# Mutating a nanobody against a DUF5606 domain-containing protein

The starting design was a 118-residue nanobody (VHH) that sat with all three CDR loops against its target, a DUF5606 domain-containing protein from Bacteroidota. Every structure and binding outcome described here was computed, not measured.

Target sequence: MTLAEIATIAGKGGLFKVVAPTKSGVILESLDESKTKLVATSNHRLSLLNEISIYTTTKEGTVALNDVLKKMHADFGNDLGVDGSADASELKSFMKAILPEYDEDRVYVSDIKKLVKWYELILKNAPEILTAAAAE

Starting design: ELQLVESGGGLVQAGGSLTVSCAASGFTLNDYRSHWSRQAPGKERELVATIDDDGDIEYADTVKGRFTISRDNAKNTLYLQMNSLKPEDTAMYYCARGGSLGIDDEYWGQGTQVTVSG

In silico complex, binder last:
């Protein structure tokens, strides 16, 4: 399983595994212990995580979410040192540690919280995504 | 077409309360991160409050405990209830739509002026 098979849906929390197409949409399964199935249709705004990038102040302007998640795993493994109880200052310090060039004017604390939540879900439910070697 | 229209600004005495509103059209407000930002004359724009598409809320330290962000999905409207207002809260208040992790295009309203006297 790769990050190309993981999606988020606007207005819904958590992450979803892309299972199969249907005539009217795509079958998803929640990336959690419940493994709840749902059908995403044209009425849903679905985004694949492999297409998400994080704003930076570098010439490139962004870095792929996949690269950030793998760096988080390489640097911190099972313990990021922050979670849902972390305050804004702690989350910003964490973000500086993993991506010092992140664009502080465009990446909000709520984005950093989402990054941490997504990492924890992937680590628990699909950890192979975090250990796959990057393309050489 | 996408629009964000703020309203409800005005003059208020220090210690008072005011609610500003932001009516969204052309998109579903609940599908996006929304925020209020403010800019006082001669200062940089600062983030005041955010509400994510999953309902997670964050406030700037300068407004915590005094301001409340909310949205009414039926009316497609974002609100900022401001209590215990101080002269330093004087600014143009902007409603904005942004994406998670900065991947969606940002859209900004034209702003509504809040002036706190006293």
């Amino acid at each position: 399983m790769t990050l190309a098979e993981i999606a988020t849906i606007a207005g819904k929390g958590g992450l979803f595994k892309v299972v199969a197409p249907t005539k009217s949409g795509v079958i998803l399964e929640s990336l959690d212990e419940s493994k709840t199935k749902l059908v995403a249709t044209s009425n849903h705004r679905l985004s694949l995580l492999n297409e998400i990038s994080i704003y930076t102040t570098t010439k490139e302007g962004t870095v792929a979410l996949n690269d950030v998640l793998k760096k988080m795993h390489a640097d911190f493994g099972n313990d990021l040192g922050v979670d849902g109880s972390a305050d804004a200052s702690e989350l910003k310090s964490f973000m500086k540690a993993i991506l010092p060039e992140y664009d502080e004017d465009r990446v909000y604390v709520s984005d950093i919280k989402k990054l941490v939540k997504w990492y924890e879900l992937i680590l628990k439910n699909a950890p192979e995504i975090l250990t796959a070697a990057a393309a050489e | 077409e996408l629009q964000l229209v703020e309203s409800g600004g005005g003059l208020v005495q220090a210690g008072g309360s005011l609610t500003v509103s932001c009516a969204a059209s052309g998109f579903t407000l609940n599908d996006y991160r929304s925020h209020w930002s403010r800019q006082a004359p001669g200062k940089e724009r600062e983030l005041v409050a955010t509400i994510d598409d999953d309902g997670d809320i964050e406030y700037a330290d300068t407004v915590k405990g005094r301001f409340t962000i909310s949205r009414d999905n039926a009316k497609n409207t974002l609100y900022l209830q401001m209590n215990s207002l101080k002269p330093e809260d004087t600014a143009m208040y902007y409603c904005a739509r942004g994406g998670s992790l900065g991947i969606d295009d940002e859209y900004w309203g034209q702003g509504t002026q809040v002036t706190v006297s006293g």

Numbering is sequential along each chain and follows no antibody scheme. In CDR1, D31 and Y32 met target R45, while R33 lay against target Y108 and paired with target D111. The acidic CDR2 faced target K113 and K114. In CDR3, L101 rested on target I52, D111 and W118.

## 1. D to E at position 105

Binder D105, in CDR3, had no steady contact with the target. The binder bearing E was predicted to engage the target about as tightly as the starting design, which remained the working design. E105 made no lasting contact either, so its extra length probably mattered little.

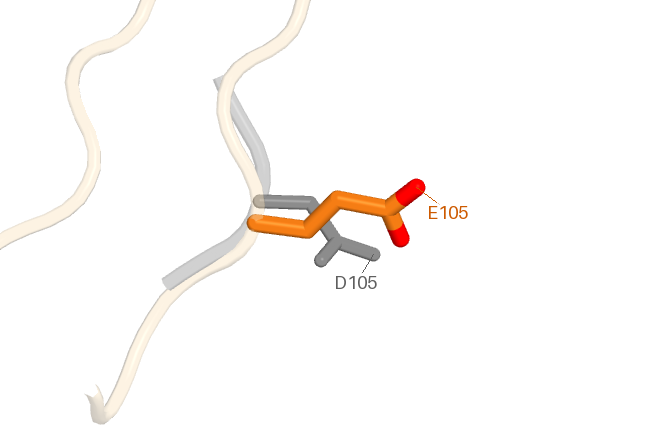
D to E at position 105, with no target residue near enough to draw; close-ups show old side chains in gray, new ones in orange and target residues in blue. The close-ups each come from a single predicted structure, whose polar contacts are dashed; the text counts only contacts that most of the models share.

## 2. G to R at position 99

Binder G99, in CDR3, only grazed target D111. The R variant, set against the working design, was a stronger predicted binder and was carried forward. R99 lay against target Y55 and R106, despite sharing the latter's charge. The gain probably came from having a side chain that reached the target.

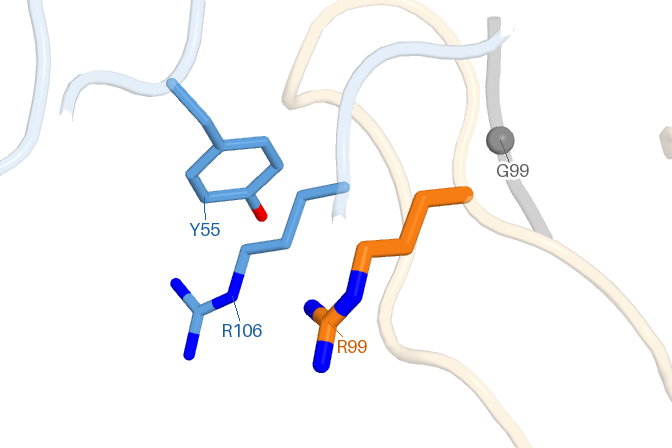
G to R at position 99, with target Y55 and R106.

## 3. I to R at position 103

In the working design, I103 of CDR3 just brushed target S47. The binder bearing R was predicted to stick to the target better and became the working design. R103 packed against target I52, and binder L47 regained contact with target Y108. Arginine's long aliphatic stem may have supplied enough packing to offset the nearby positive charge of target R45.

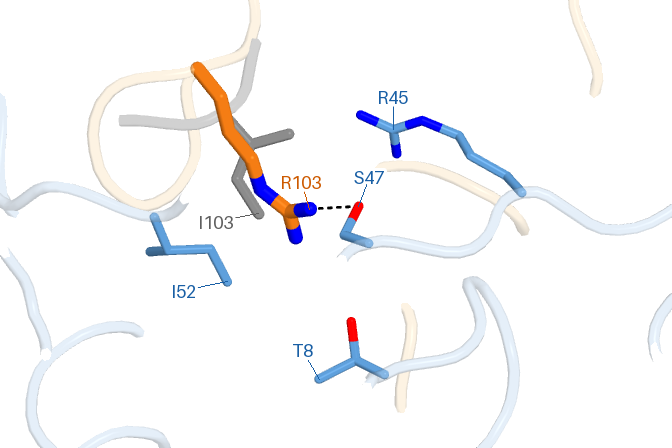
I to R at position 103, with target R45, S47 and I52.

## 4. L to G at position 101

Binder L101, in CDR3, rested on target I52, D111 and W118. With G there, the binder was predicted to engage the target far less tightly than the working design. G101 hardly reached target I52, binder R99 left target Y55, and binder G102 lost its backbone hydrogen bond to target S53. Removing the leucine probably emptied a hydrophobic site and loosened the loop.

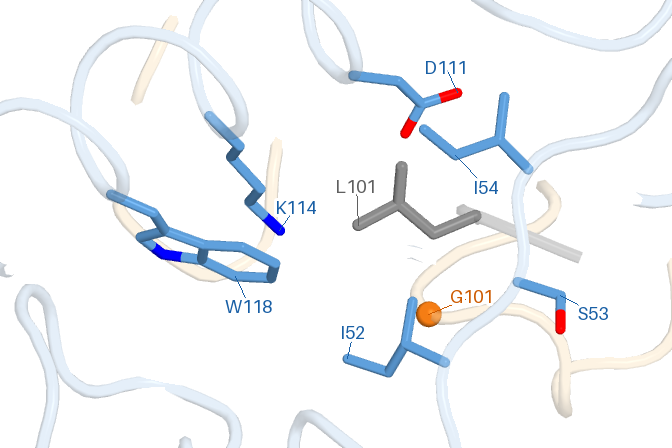
L to G at position 101, with target I52, D111 and W118.

## 5. D to F at position 54

Binder D54, in CDR2, skimmed target K12, G13 and K114. Set against the working design, the F variant was a far weaker predicted binder. It could not be placed reliably on the target, so no contacts explain the result. A rigid ring may have been too bulky beside this target loop.

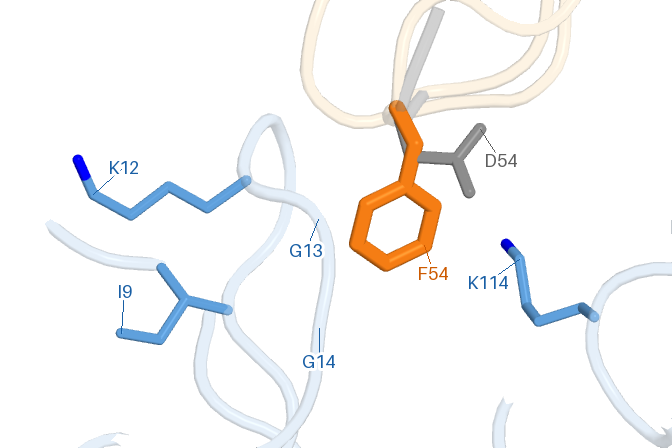
D to F at position 54, laid onto the earlier design's pose, with target K12, G13 and K114.

## 6. L to F at position 47, D to E at position 52, G to W at position 98

In the binder, framework L47 leaned on target Y108, G98 of CDR3 grazed it, and D52 of CDR2 formed a salt bridge with target K114. The triple mutant was predicted to stick far worse than the working design.

F47 made no steady contact, while W98 packed against target Y108. E52 kept the salt bridge and added a hydrogen bond to target S110. Elsewhere, binder D31, R33 and R99 lost contacts. The added bulk may have disturbed the fit, but no single mutation can be blamed.

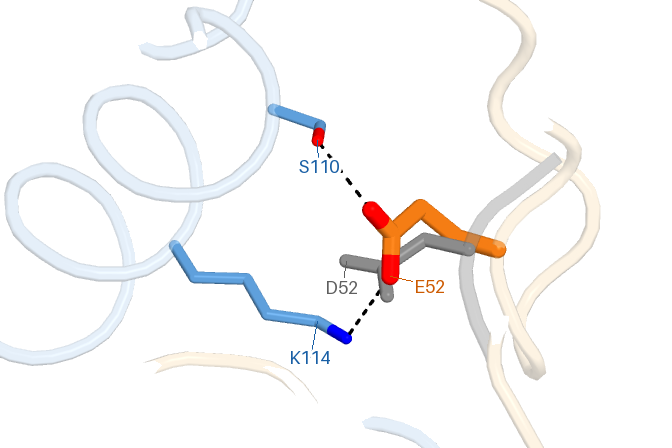
D to E at position 52, with target S110 and K114.

## 7. R to D at position 99

Binder R99 lay against target Y55 and R106. The binder bearing D was predicted to engage the target about as tightly as the working design, and R was retained. D99 gave up that packing for a salt bridge with target R45. Opposite charges apparently served equally well because each found its own partner.

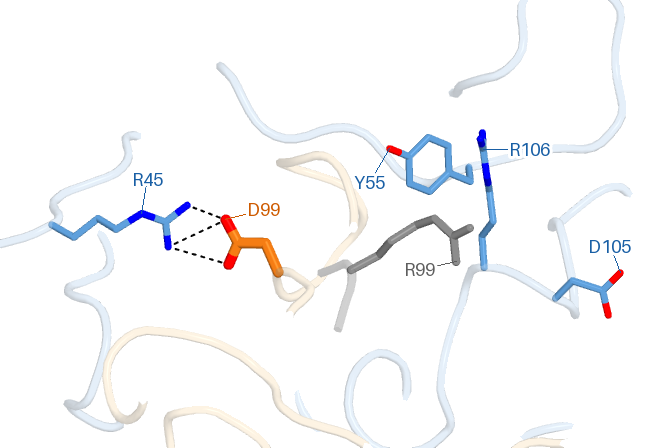
R to D at position 99, with target R45, Y55 and R106.

## 8. D to E at position 31

Binder D31, in CDR1, touched target A10 and made a backbone hydrogen bond to target R45. The E variant was a roughly equivalent predicted binder, so the working design stood. E31 preserved these interactions, suggesting that the site had room for a longer side chain.

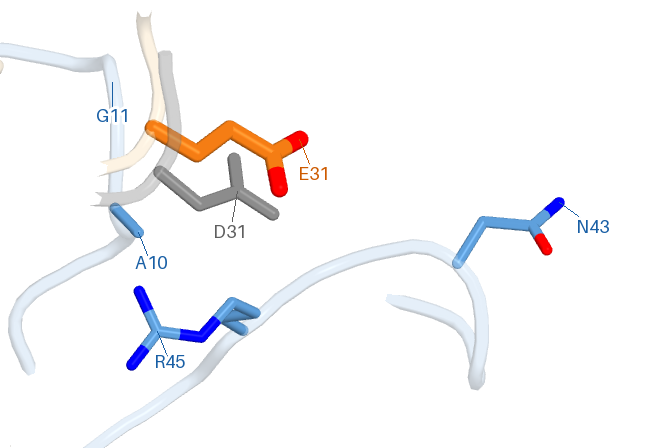
D to E at position 31, with target A10 and R45.

## 9. D to Y at position 52

Binder D52 paired with target K114. The binder bearing Y was predicted to stick far worse than the working design. Y52 hydrogen-bonded to target S110 and D111 and lay against target K114, but the pose shifted. The original salt bridge disappeared, and neighboring binder D53 lost its hold on target G11 and K114. New contacts, including salt bridges from binder D54 and D56 to that lysine, apparently could not replace the original arrangement.

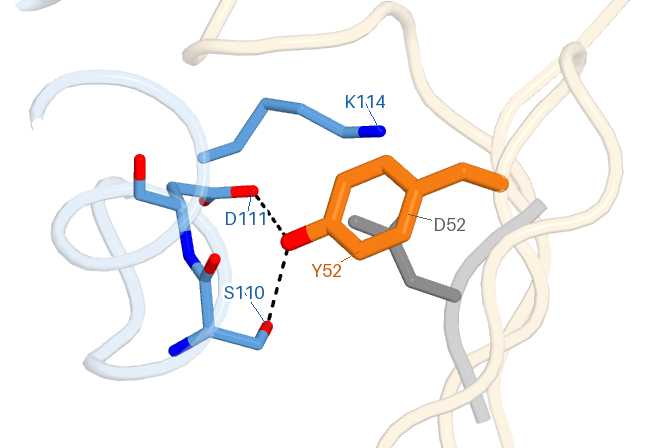
D to Y at position 52, with target S110, D111 and K114.

## 10. N to H at position 30, L to V at position 47, D to Y at position 52

Binder N30, in CDR1, lightly touched target G11, while binder L47 and D52 met target Y108 and K114, respectively. The triple mutant was predicted to engage the target far less tightly than the working design. No reliable pose emerged. Y52 had been damaging alone and may account for the loss, leaving the other mutations' effects unknown.

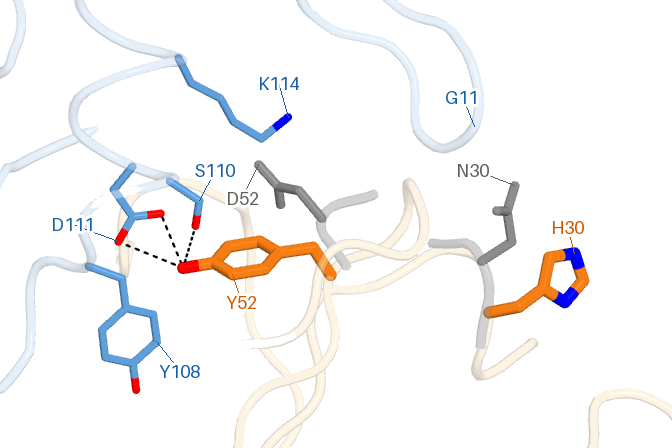
D to Y at position 52 and N to H at position 30, with target G11, S110 and K114.

## 11. L to W at position 101

Binder L101 sat against target I52, D111 and W118. Set against the working design, the W variant was computed to bind about equally well, and L stayed. W101 kept those contacts and also reached target I54. The site seemed to accept a larger hydrophobic group without rewarding it.

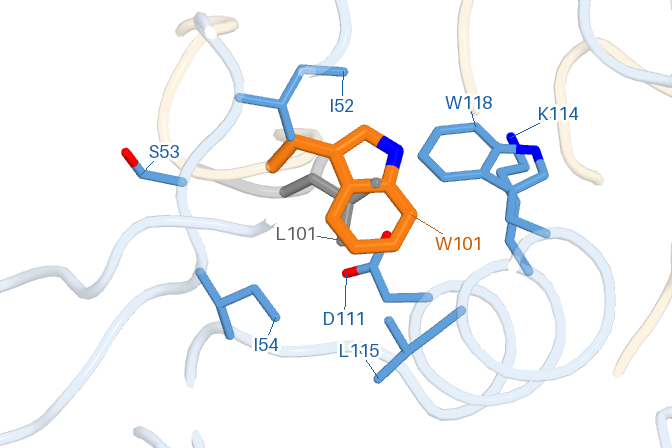
L to W at position 101, with target I52, I54, D111 and W118.

## 12. D to L at position 54

Binder D54 made only glancing contact with target K12, G13 and K114. The binder bearing L was predicted to stick better than the working design and replaced it. L54 settled against target G11, K12, G13 and K114, although binder E58 lost its salt bridge to target K113. Leucine probably fitted the loop backbone and lysine stems in a way that the larger phenylalanine could not.

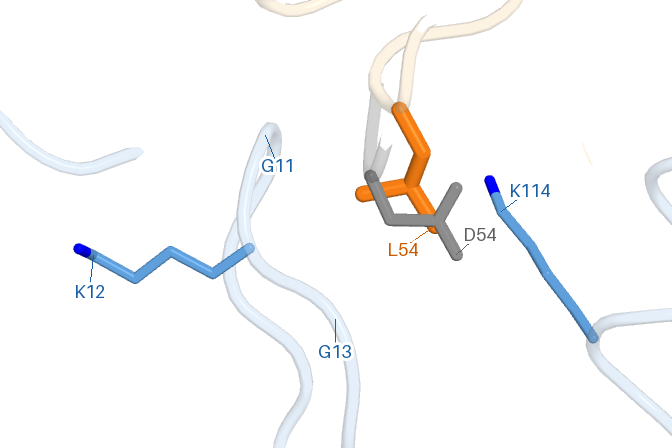
D to L at position 54, with target G11, K12, G13 and K114.

## 13. D to G at position 31

Binder D31 now packed against target A10 and R45, besides making its backbone hydrogen bond to the latter. The binder bearing G was predicted to engage the target far less tightly than the working design. The hydrogen bond survived, but the packing vanished, and CDR3 lost contacts with target I52 and S53. Since E had been tolerated, having a side chain here probably mattered more than its exact length.

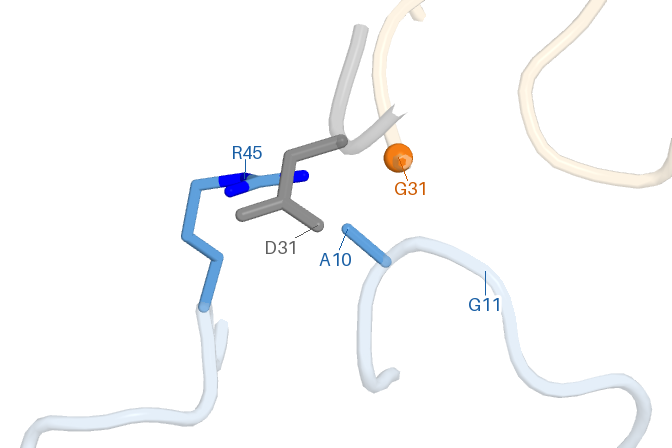
D to G at position 31, with target A10, G11 and R45.

## 14. L to I at position 101

Binder L101 contacted target I52, D111 and W118 and shared a backbone hydrogen bond with target S53. The I variant, set against the working design, was a weaker predicted binder. I101 packed against target I54, D111, K114 and W118 but lost target I52 and the hydrogen bond. Branching next to the backbone, which both L and W lack, may have changed how the loop sat.

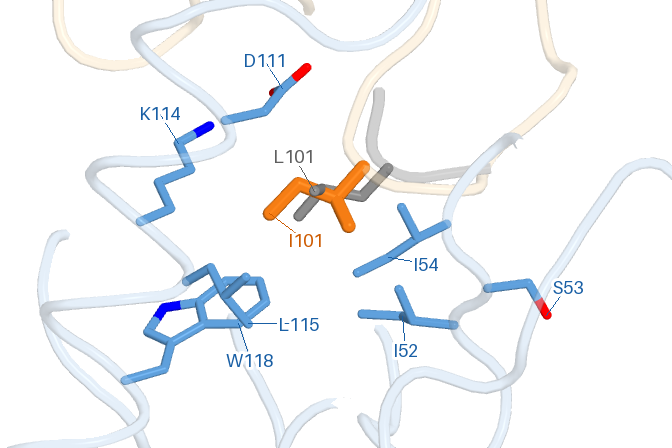
L to I at position 101, with target I52, S53, I54 and W118.

## 15. L to I at position 54

Binder L54 covered target G11, K12, G13 and K114. The binder bearing I was predicted to stick far worse than the working design. I54 only skimmed that surface, and binder D31, D56 and E58 also lost packing. The two isomers are similarly hydrophobic, so shape was the likely difference.

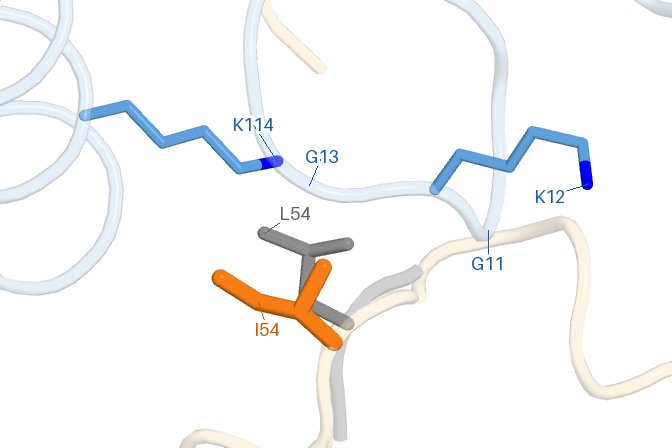
L to I at position 54, with target G11, K12, G13 and K114.

## 16. D to L at position 52

Binder D52 still formed its salt bridge with target K114. With L there, the binder was predicted to engage the target far less tightly than the working design. The pose was too uncertain to assign contacts. As with tyrosine, removing the acid beside the lysine was a plausible cause.

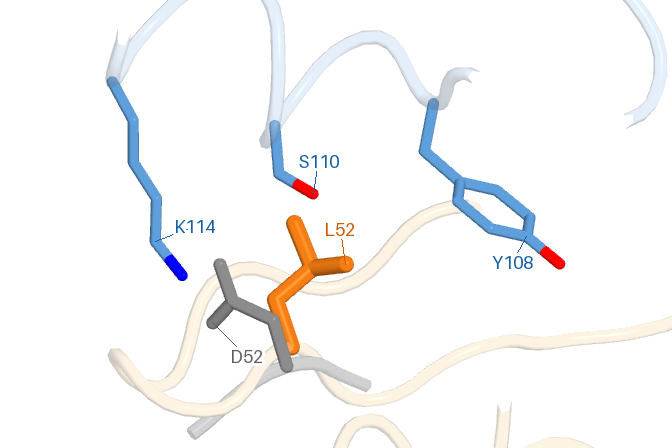
D to L at position 52, laid onto the earlier design's pose, with target Y108, S110 and K114.

## 17. D to Q at position 31, S to D at position 100, G to A at position 102

Binder D31 contacted target A10 and R45. In CDR3, S100 brushed target D111 and K114, and G102 shared a backbone hydrogen bond with target S53. This variant, set against the working design, was a stronger predicted binder, and all three mutations were kept.

Q31 retained the old contacts and added a hydrogen bond to the backbone of target N43. D100 formed a salt bridge with target R45. A102 made only light contact, and the loop's backbone bonds to target S53 were lost. The new polar interactions may have outweighed that loss, but none of these mutations was tested alone.

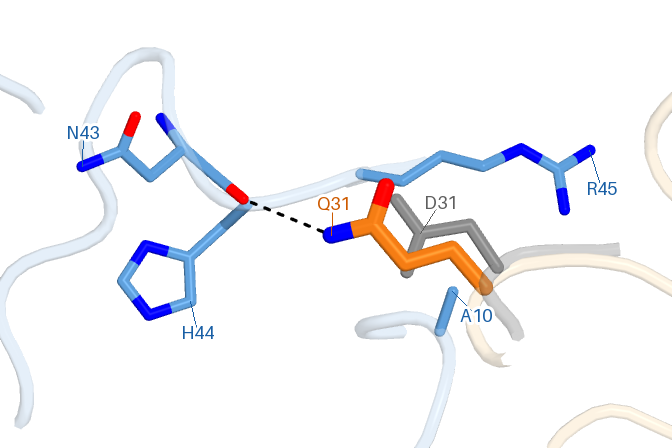
D to Q at position 31, with target A10, N43, H44 and R45.

## The final design and what this target wants

Design 17 was the best overall, with a confidently modelled interface and far better predicted binding than the start. It carried D to Q at position 31, D to L at position 54, G to R at position 99, S to D at position 100, G to A at position 102 and I to R at position 103.

Final design: ELQLVESGGGLVQAGGSLTVSCAASGFTLNQYRSHWSRQAPGKERELVATIDDLGDIEYADTVKGRFTISRDNAKNTLYLQMNSLKPEDTAMYYCARGRDLARDDEYWGQGTQVTVSG

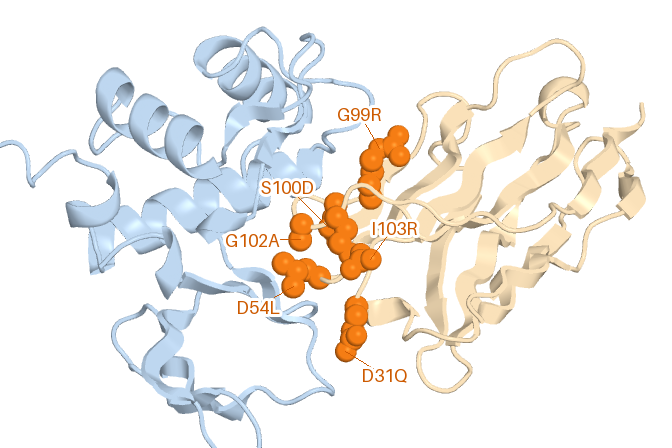
The final complex, with the target in pale blue, the binder in pale orange and side chains that differ from the start as orange spheres.

In CDR2, the predictions favored keeping D52 paired with target K114, alongside D53, which was never varied. They also favored leucine at binder position 54 against the target's G11 to G13 loop. Binder position 101 needed a hydrophobic side chain, L or W, beside target W118, and position 31 needed a side chain that reached target A10.

Charge was less strict elsewhere in CDR3. R or D served at position 99, R was preferred to I at 103, and an acid at 100 facing target R45 was part of a favorable combination. The predictions argued against glycine at binder positions 31 and 101, isoleucine at 54 and 101, phenylalanine at 54, and trading the acid at 52 for tyrosine or leucine.